Target, a Latilactobacillus Mga helix-turn-helix domain-containing protein: MEIHNEFLDLNYRYQYYLLELVADHGDYYLTVNRAMKLLGLSKFKLSQYVETVNADLAMMSPESYLRINGDGIFESGHISESIVRKIRLDYLQQSNLFKMFEFSLLNPGKNETTDFCDALFIGKTKFYELRKEMVEVADHFNLQFKKNQLIGPEMQIR

Starting design, an 88-residue minibinder: GKSVEEAFEEIVSEILGEINELIKSGSPDAFKEAIKIYKEVLKQLEEIAKKLGLSDDEAWEYDMEFRLDMIIKILQIAKEAYKKKGKS

Computed backbone of the complex, before any changes:
């Protein structure tokens, strides 16, 4: 489960963590202050993520919602496991980090910066930011990301 | 009997089972072979969805789940291969 979340772009990752946190609390109430501490977010960023997640929930089901009431307590409804799963998949599909990783895995011969920028519809500045994250993700799995290419365990020499 | 959902999950589970056996084999080529299987399945996913009668929305959802599960298993193969070479 945590491995899946490493492929989410940062905003999507926090949005998913917020959704997961609220879903796990069920009948147990959750305060804004507690969510801020658990997620390591300012009130401003948390409020922005709440608005975005609520919009995404409404797109999945008109009965589903997430909001903060006047007492600083989360109110939510109709957040099923199925809805949480679908939102995660939608966030993953939109995440540039996931797209970059899959492109690297499936296209070892396409290692120019422009190959990635064209495939992901991003600029070079965004690509260089993503590359820093790619190096860390690859290293976690005992792979290397060098010269814009995933280098795997094919280092076997006969 | 079975729902379309259950039938799709069974087919995906069989494919992932093949990858798991490849991981357990310890072959030095396991990583490359797993990538080949993943590429081939990606080419055929639309046909699998059609055989199961999935709607476009259902096909998308299971395509994404399958792709994620496959990628995770391929990464597990890589992690084990380097572990065997001297990390322990």
């Amino acid at each position: 489960m945590e491995i899946h979340n490493e492929f989410l772009d940062l905003n999507y990752r926090y949005q998913y963590y917020l959704l997961e946190l609220v879903a796990d609390h069920g009948d147990y109430y959750l305060t804004v202050n507690r969510a801020m501490k658990l997620l390591g977010l300012s009130k401003f960023k948390l409020s922005q993520y709440v608005e975005t997640v609520n919009a995404d929930l409404a797109m999945m089901s008109p009965e589903s919602y997430l909001r903060i009431n006047g007492d600083g307590i989360f109110e939510s409804g109709h957040i099923s496991e199925s809805i949480v799963r679908k939102i995660r998949l939608d966030y993953l599909q939109q995440s540039n980090l996931f797209k970059m990783f899959e492109f690297s895995l499936l296209n070892p011969g396409k290692n120019e910066t422009t190959d990635f920028c064209d495939a992901l519809f991003i600029g070079k500045t965004k690509f260089y930011e993503l590359r820093k994250e790619m190096v860390e993700v690859a290293d976690h799995f005992n792979l290397q990301f060098k010269k814009n290419q995933l280098i795997g365990p094919e280092m076997q020499i006969r | 009997g079975k729902s379309v959902e259950e039938a799709f999950e069974e087919i995906v589970s069989e494919i992932l089972g093949e990858i798991n056996e490849l991981i357990k084999s310890g072959s030095p080529d396991a990583f490359k072979e797993a990538i080949k299987i993943y590429k081939e399945v990606l080419k055929q996913l639309e046909e699998i969805a059609k055989k199961l009668g999935l709607s476009d929305d259902e096909a998308w959802e299971y395509d994404m789940e399958f792709r994620l599960d496959m990628i995770i298993k391929i990464l597990q193969i890589a992690k084990e291969a380097y572990k065997k070479k001297g990390k322990s």

The site is a largely helical surface. The binder's third helix lies across target Leu89, Leu92, Phe98, Phe101 and Leu105, reaching the loops at Leu143 and Pro153, while its second helix meets target Leu106. Target Arg85 and Glu102 supply charges nearby.

All structures and outcomes here are model predictions, not measurements. Each round mutates the best binder so far, the parent, and is compared with it.

## Round 1

Binder Ile35 touches target Leu105, Arg67 forms a salt bridge with target Glu102, and Tyr82 rests on target Asn142, Leu143 and Pro153. Should I35M, R67T and Y82W be prioritized?

Result: No, predicted binding falls sharply. No reliable complex emerges. Threonine cannot replace the salt bridge, though any of the three mutations could be responsible.

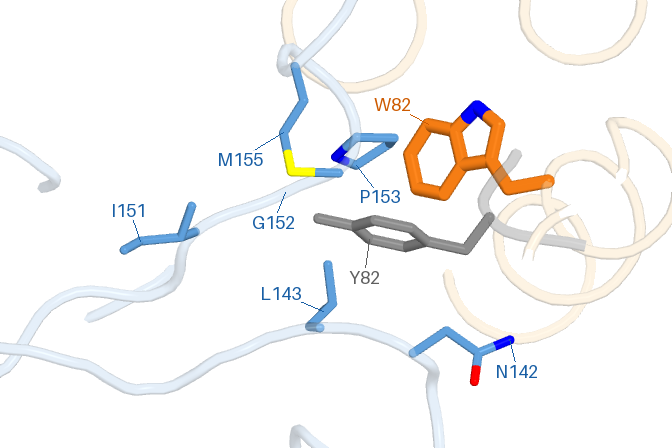
Y82W laid onto the parent's pose near target Asn142, Leu143 and Pro153, with the old side chain gray, the new one orange and target residues blue. Only one of the repeated predictions is pictured each time, with dashes for its possible hydrogen bonds; the discussion ignores those that don't recur across predictions.

## Round 2

Binder Glu5 has no steady contact, while Ile71 sits against target Phe98 and Phe101. How do E5Q and I71V affect binding?

Result: Predicted strength increases, making this the parent. Val71 meets target Phe7, Phe98 and Leu105, and binder Leu68 also reaches Phe7. Gln5 stays unengaged. Valine may fit this hydrophobic patch more comfortably, but its effect is not isolated.

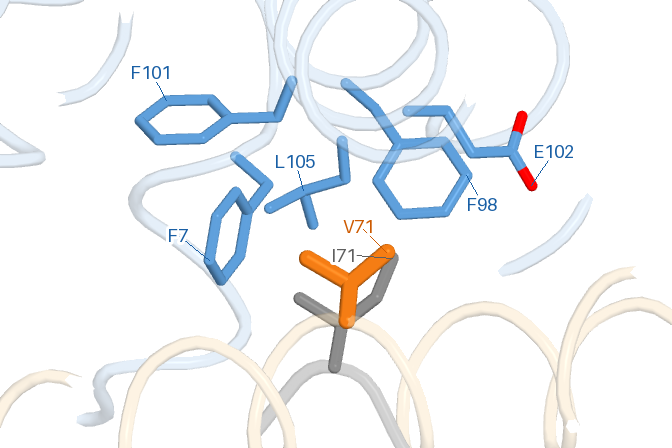
I71V among target Phe7, Phe98, Phe101 and Leu105.

## Round 3

Binder Glu65 and Arg67 pair with target Arg85 and Glu102, respectively. Ile72 touches target His4 and Phe7, and Lys79 target Phe141. Is E65K, R67E, I72V and K79Y better, worse or a tie?

Result: Much worse in the prediction, with no dependable binding pose. Both charge reversals put like charges where salt bridges were, a likely source of repulsion.

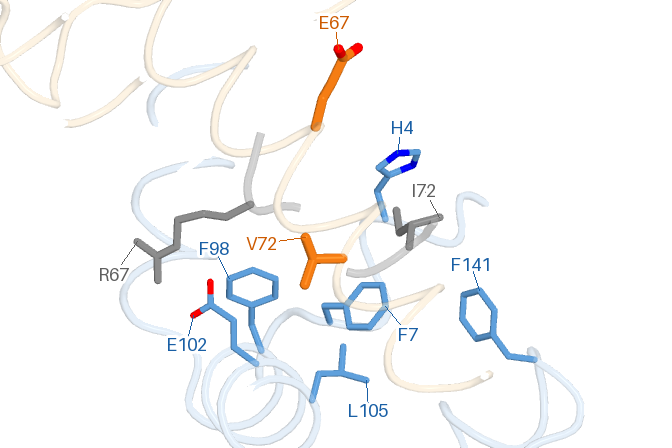
R67E and I72V laid onto the parent's pose near target His4, Phe7 and Glu102.

## Round 4

Binder Arg67 pairs with target Glu102, and Ala78 nestles against target Leu143. Do R67L and A78G deserve priority?

Result: No, modelled binding drops steeply, and the binder's placement is uncertain. Leucine has no charge to offer, and glycine can loosen a helix, so either could contribute.

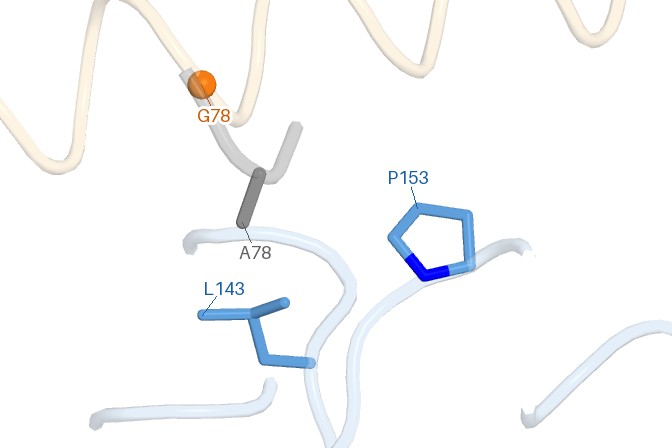
A78G laid onto the parent's pose beside target Leu143 and Pro153.

## Round 5

Binder Ile74, Ala78 and Tyr82 touch target Leu105, Leu143 and Pro153, respectively, and Lys85 pairs with target Glu154. What is the impact of I74M, A78G, Y82Q and K85W?

Result: Predicted strength is about unchanged, so the parent stays. Met74, Gln82 and Trp85 keep the same neighbors, minus the salt bridge, while Gly78 only grazes the target. Glycine's acceptance here makes R67L the likelier cause in round 4.

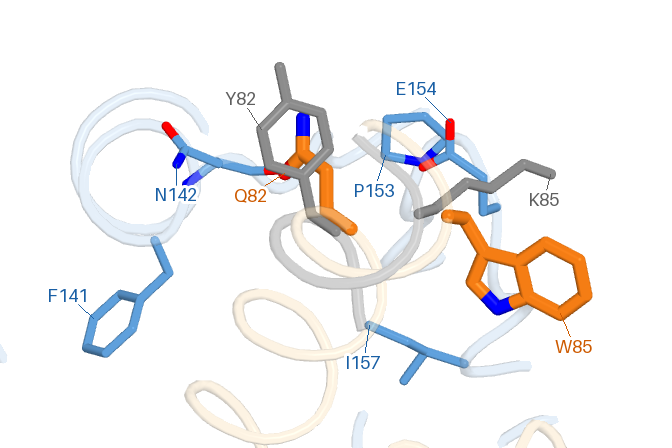
Y82Q and K85W near target Pro153 and Glu154.

## Round 6

Binder Leu68 touches target His4, Phe7 and Leu92; Ile72, target His4 and Phe7; and Leu75, target Phe7, Phe101 and Phe141. How should we tag L68H, I72V and L75M?

Result: Better by prediction, and all three carry forward. His68 hydrogen-bonds to the backbone of target His4, Val72 keeps its neighbors, and Met75 extends to target Leu105 and Leu143. Binder Lys79 gains backbone hydrogen bonds at target Phe141 and Asn142. A new polar anchor and a flexible hydrophobic side chain plausibly share the credit.

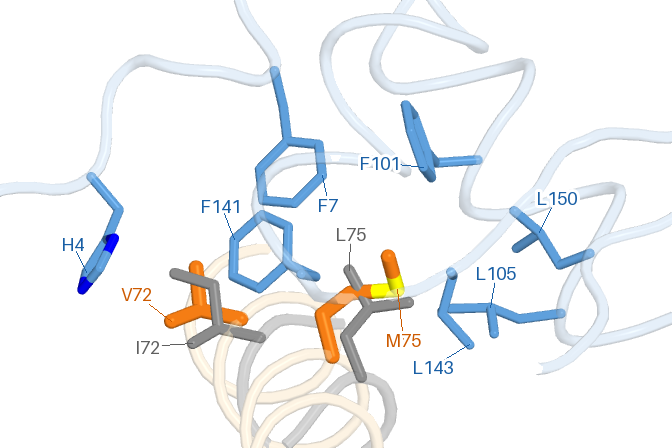
L75M and I72V beside target His4, Phe7, Phe101, Phe141 and Leu143.

## Round 7

Binder Glu61 forms salt bridges with target Arg85 and Lys86 and touches target Leu89. Ala30, Asp69 and Ala81 have no steady contacts. Should A30K, E61M, D69R and A81L be prioritized?

Result: Yes, predicted binding rises, giving a new parent. Met61 lies against the same target residues, and binder Gln5 now hydrogen-bonds to target Arg85. Packing along the carbon portions of arginine and lysine may offset the lost salt bridges. The other mutations stay off the target but could act indirectly.

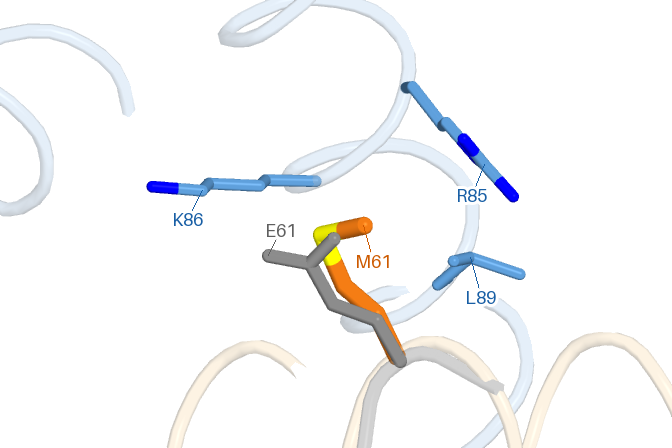
E61M beside target Arg85, Lys86 and Leu89.

## Round 8

Binder Phe31 grazes target Leu105, Ala78 sits on target Leu143, and Lys83 brushes target Asn142. What do F31K, A78P and K83E do to binding?

Result: Computed strength decreases. The pose shifts: Lys31 pairs with target Glu154 and Glu83 hydrogen-bonds to target Tyr17, but Pro78 leaves target Leu143 and binder Trp60 loses target Gln93. Proline may distort the main binding helix.

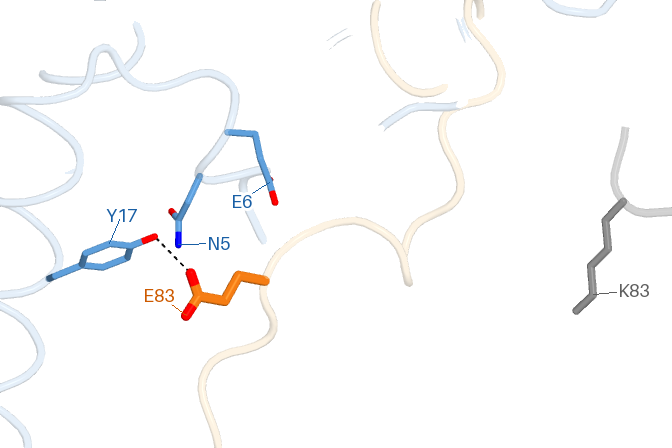
K83E near target Asn5, Glu6 and Tyr17, with the old binder laid onto the new pose.

## Round 9

Binder Leu42 lightly touches target Glu102 and Leu106, while Lys79 makes backbone hydrogen bonds at target Phe141 and Asn142. Is L42Y with K79L better, worse or a tie?

Result: Worse, as modelled. Tyr42 settles on target Leu106, but binder Lys39 loses its hydrogen bond there, and Leu79 only skims the target loop. The missing hydrogen bonds probably outweigh the added packing.

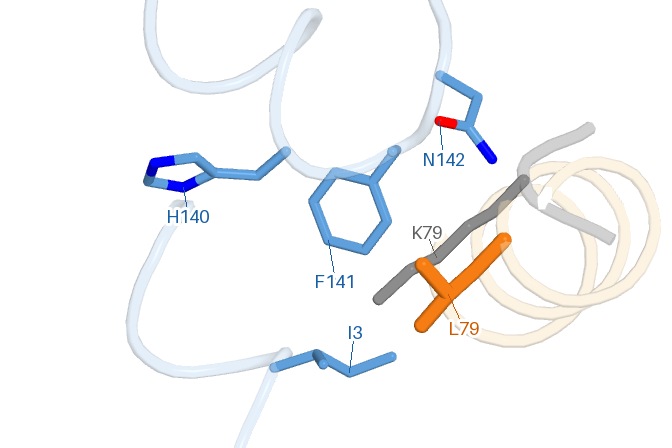
K79L near target His140, Phe141 and Asn142.

## Round 10

Binder Arg67 pairs with target Glu102, and Gln76 brushes target Phe141. Are R67Y and Q76N worth prioritizing?

Result: No, expected binding falls sharply, leaving no credible pose. Position 76 contributes little contact, so suspicion again falls on removing arginine's positive charge.

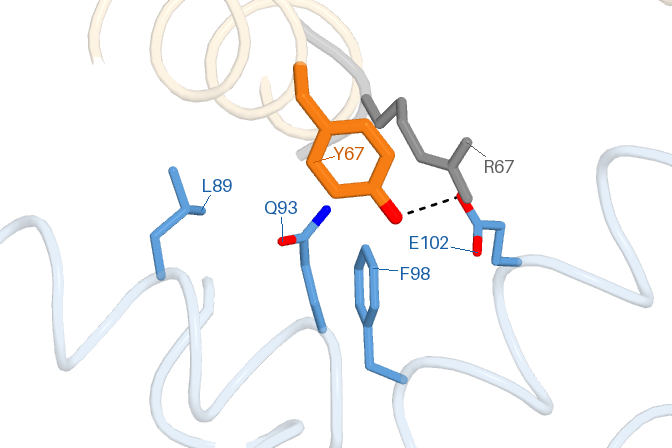
R67Y near target Gln93, Phe98 and Glu102.

## Round 11

Binder Phe31 grazes target Leu105, and Met64 lies against target Leu89, Leu92, Gln93 and Phe98. How do F31I and M64W change binding?

Result: Predicted strength is essentially unaffected, and the parent stays. Ile31 makes no steady contact, while Trp64 keeps methionine's partners. This mostly hydrophobic spot seems to have room for a larger side chain.

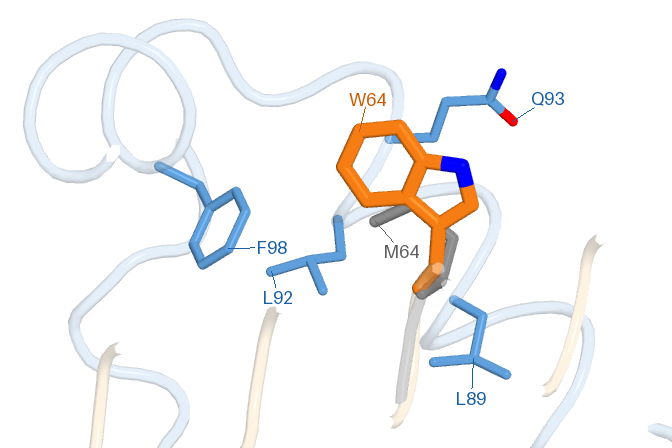
M64W against target Leu89, Leu92, Gln93 and Phe98.

## Round 12

Binder Val71 touches target Phe7, Phe98, Glu102 and Leu105, and Ala78 touches target Leu143. Which tag fits V71A and A78I?

Result: Far worse in the model. Ala71 reaches only target Phe7 and Phe101, Ile78 stays on target Leu143, and binder His68 loses its hydrogen bond. Alanine may underfill its pocket, while isoleucine's bulk may displace the helix.

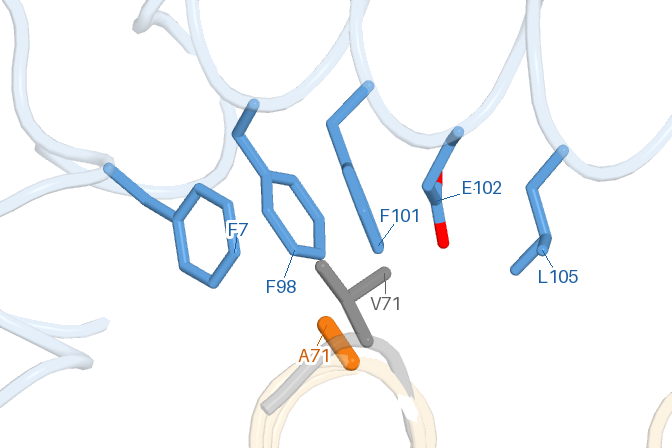
V71A among target Phe7, Phe98, Phe101 and Leu105.

## Round 13

Binder Phe31 grazes target Leu105, Met61 rests on target Arg85, Lys86 and Leu89, and Lys85 has no steady partner. Should F31Y, M61E and K85M get priority?

Result: No, predicted binding falls. Tyr31 hydrogen-bonds to the backbone of target Leu105, Met85 touches target Pro153, and Glu61 regains its salt bridges. However, binder Gln5 and Glu65 lose their bonds to target Arg85, so Glu61 may simply compete for it. This fits round 7 without isolating position 61.

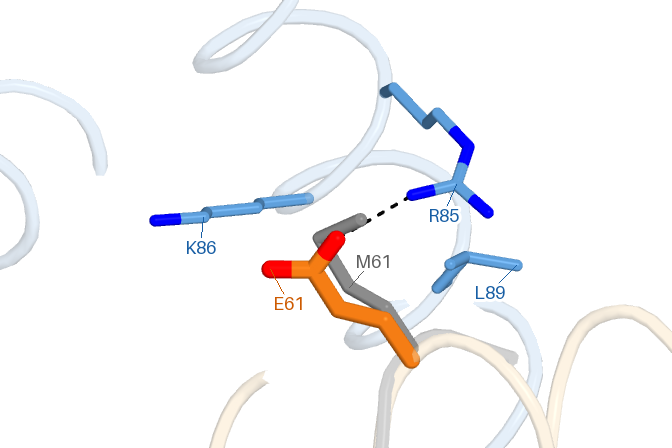
M61E beside target Arg85, Lys86 and Leu89.

## Round 14

Binder Met64 covers the patch around target Leu92, Met75 the one around target Phe101 and Phe141, and Ala78 meets target Leu143. What is the impact of M64Q, M75Q and A78F?

Result: Modelled strength decreases greatly, and no convincing complex forms. Glutamine's polar amide probably suits neither hydrophobic patch, and phenylalanine may crowd position 78.

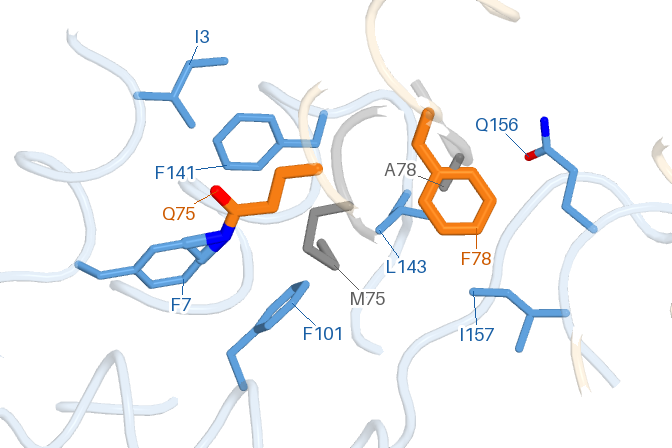
M75Q and A78F near target Phe7, Phe101, Phe141 and Leu143.

## Round 15

Binder Leu42 skims target Glu102 and Leu106, Gln76 brushes target Phe141, and Ser88 has no steady contact. Is L42I, Q76Y and S88A better, worse or a tie?

Result: A predicted tie, so the parent stays. Tyr76 lies against target His4 and Phe141 and hydrogen-bonds to target Glu6, while the other two change little. Binder Trp60 loses target Gln93, which may cancel the gain.

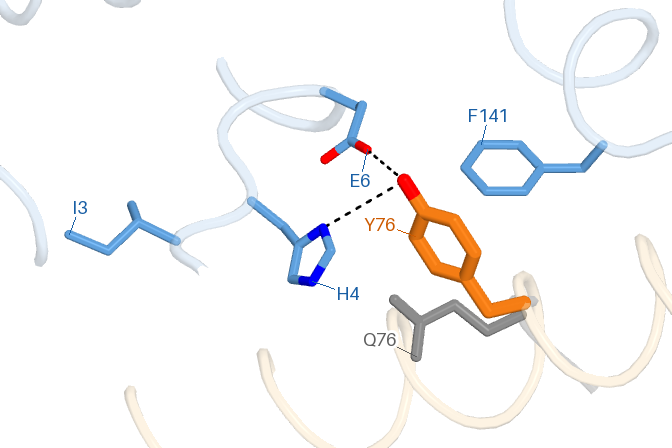
Q76Y near target His4, Glu6 and Phe141.

## Round 16

Binder Ile35 touches target Leu106, Met64 sits among target Leu89, Leu92, Gln93 and Phe98, and Ser88 has no steady partner. Should I35F, M64K and S88P be prioritized?

Result: No, computed binding drops heavily, with no trustworthy pose. Placing lysine's charge on a hydrophobic patch is the likeliest cost, though Phe35 could also crowd the interface.

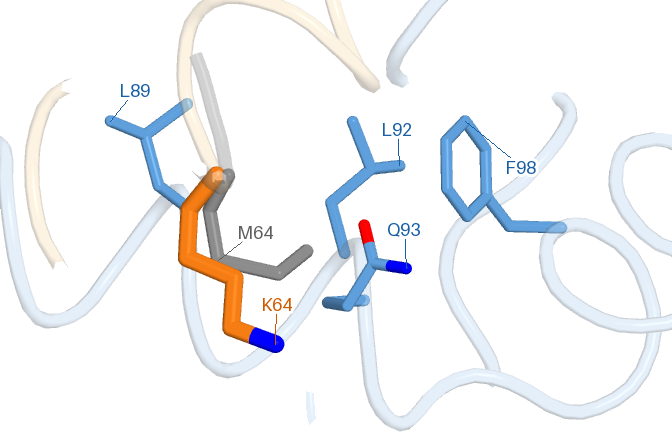
M64K near target Leu89, Leu92, Gln93 and Phe98.

## Round 17

Binder Ile35 and Lys39 both touch target Leu106, with Lys39 hydrogen-bonding to its backbone. Ser88 makes no steady contact. How do I35P, K39R and S88D affect binding?

Result: Predicted strength decreases. Pro35 and Arg39 preserve those interactions and Asp88 stays unengaged, so the contacts don't explain the drop. Proline may strain the second helix.

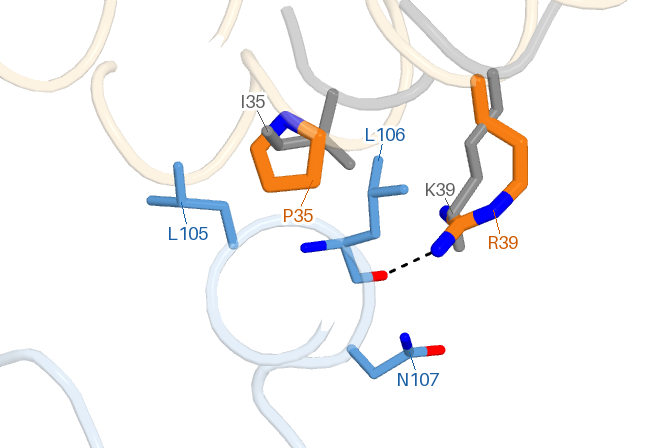
K39R and I35P near target Leu105, Leu106 and Asn107.

## Round 18

Binder Gln5 hydrogen-bonds to target Arg85, while Met64, Val71 and Met75 cover the hydrophobic stretch from target Leu89 through Phe98 to Leu143. How should we tag Q5R, M64R, V71L and M75L?

Result: Much worse by prediction. Arg5 brings a like charge near target Arg85, and Arg64 leaves the hydrophobic patch to pair with target Asp90. Leu71 keeps only target Phe98, and Leu75 loses target Leu105 and Leu143. Repulsion and poorer packing probably combine.

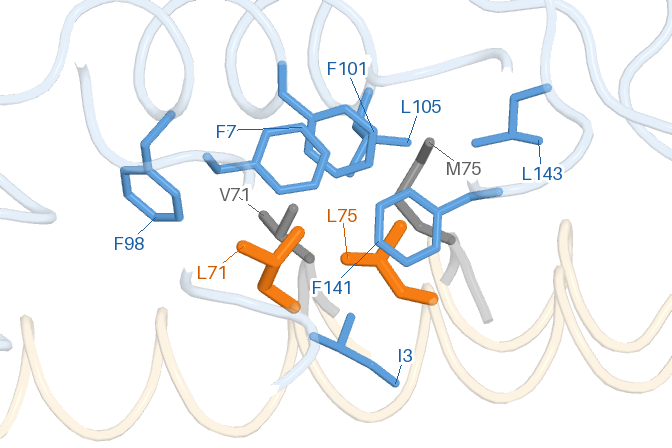
M75L and V71L among target Phe7, Phe98, Phe101, Leu105 and Phe141.

## What this target wants

The best design comes from round 7 and carries E5Q, A30K, E61M, L68H, D69R, I71V, I72V, L75M and A81L. It is predicted to bind far better than the start, with a confidently modelled interface.

Final sequence: GKSVQEAFEEIVSEILGEINELIKSGSPDKFKEAIKIYKEVLKQLEEIAKKLGLSDDEAWMYDMEFRHRMVVKIMQIAKELYKKKGKS

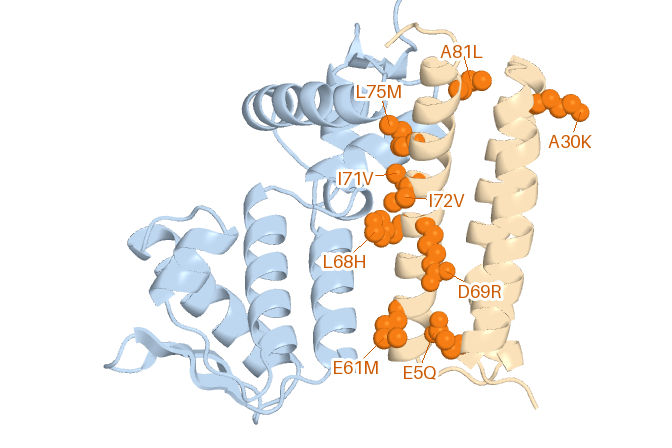
The final complex, with the target pale blue, the binder pale orange and side chains that differ from the start as orange spheres.

The predictions favor a helix whose hydrophobic face fits the target's leucines and phenylalanines closely. On the binder, that means methionine or tryptophan at 64, valine at 71, methionine at 75 and a small residue at 78, with Met61, Val72 and Tyr82 extending the contact. Mutations always came in groups, so each preference is an inference.

The favored designs also keep polar anchors. The clearest is binder Arg67 opposite target Glu102: every variant replacing it loses a reliable pose. Binder Gln5 and Glu65 engage target Arg85, Trp60 bonds to target Gln93, and Lys39, His68 and Lys79 make backbone hydrogen bonds at target Leu106, His4 and the Phe141 loop, respectively.

The predictions argue against polar or charged residues at binder position 64, glutamine at 75, bulk at 78, proline within the contacting helices, and positive charge facing target Arg85. New contacts at the rim offer little predicted benefit when existing anchors loosen.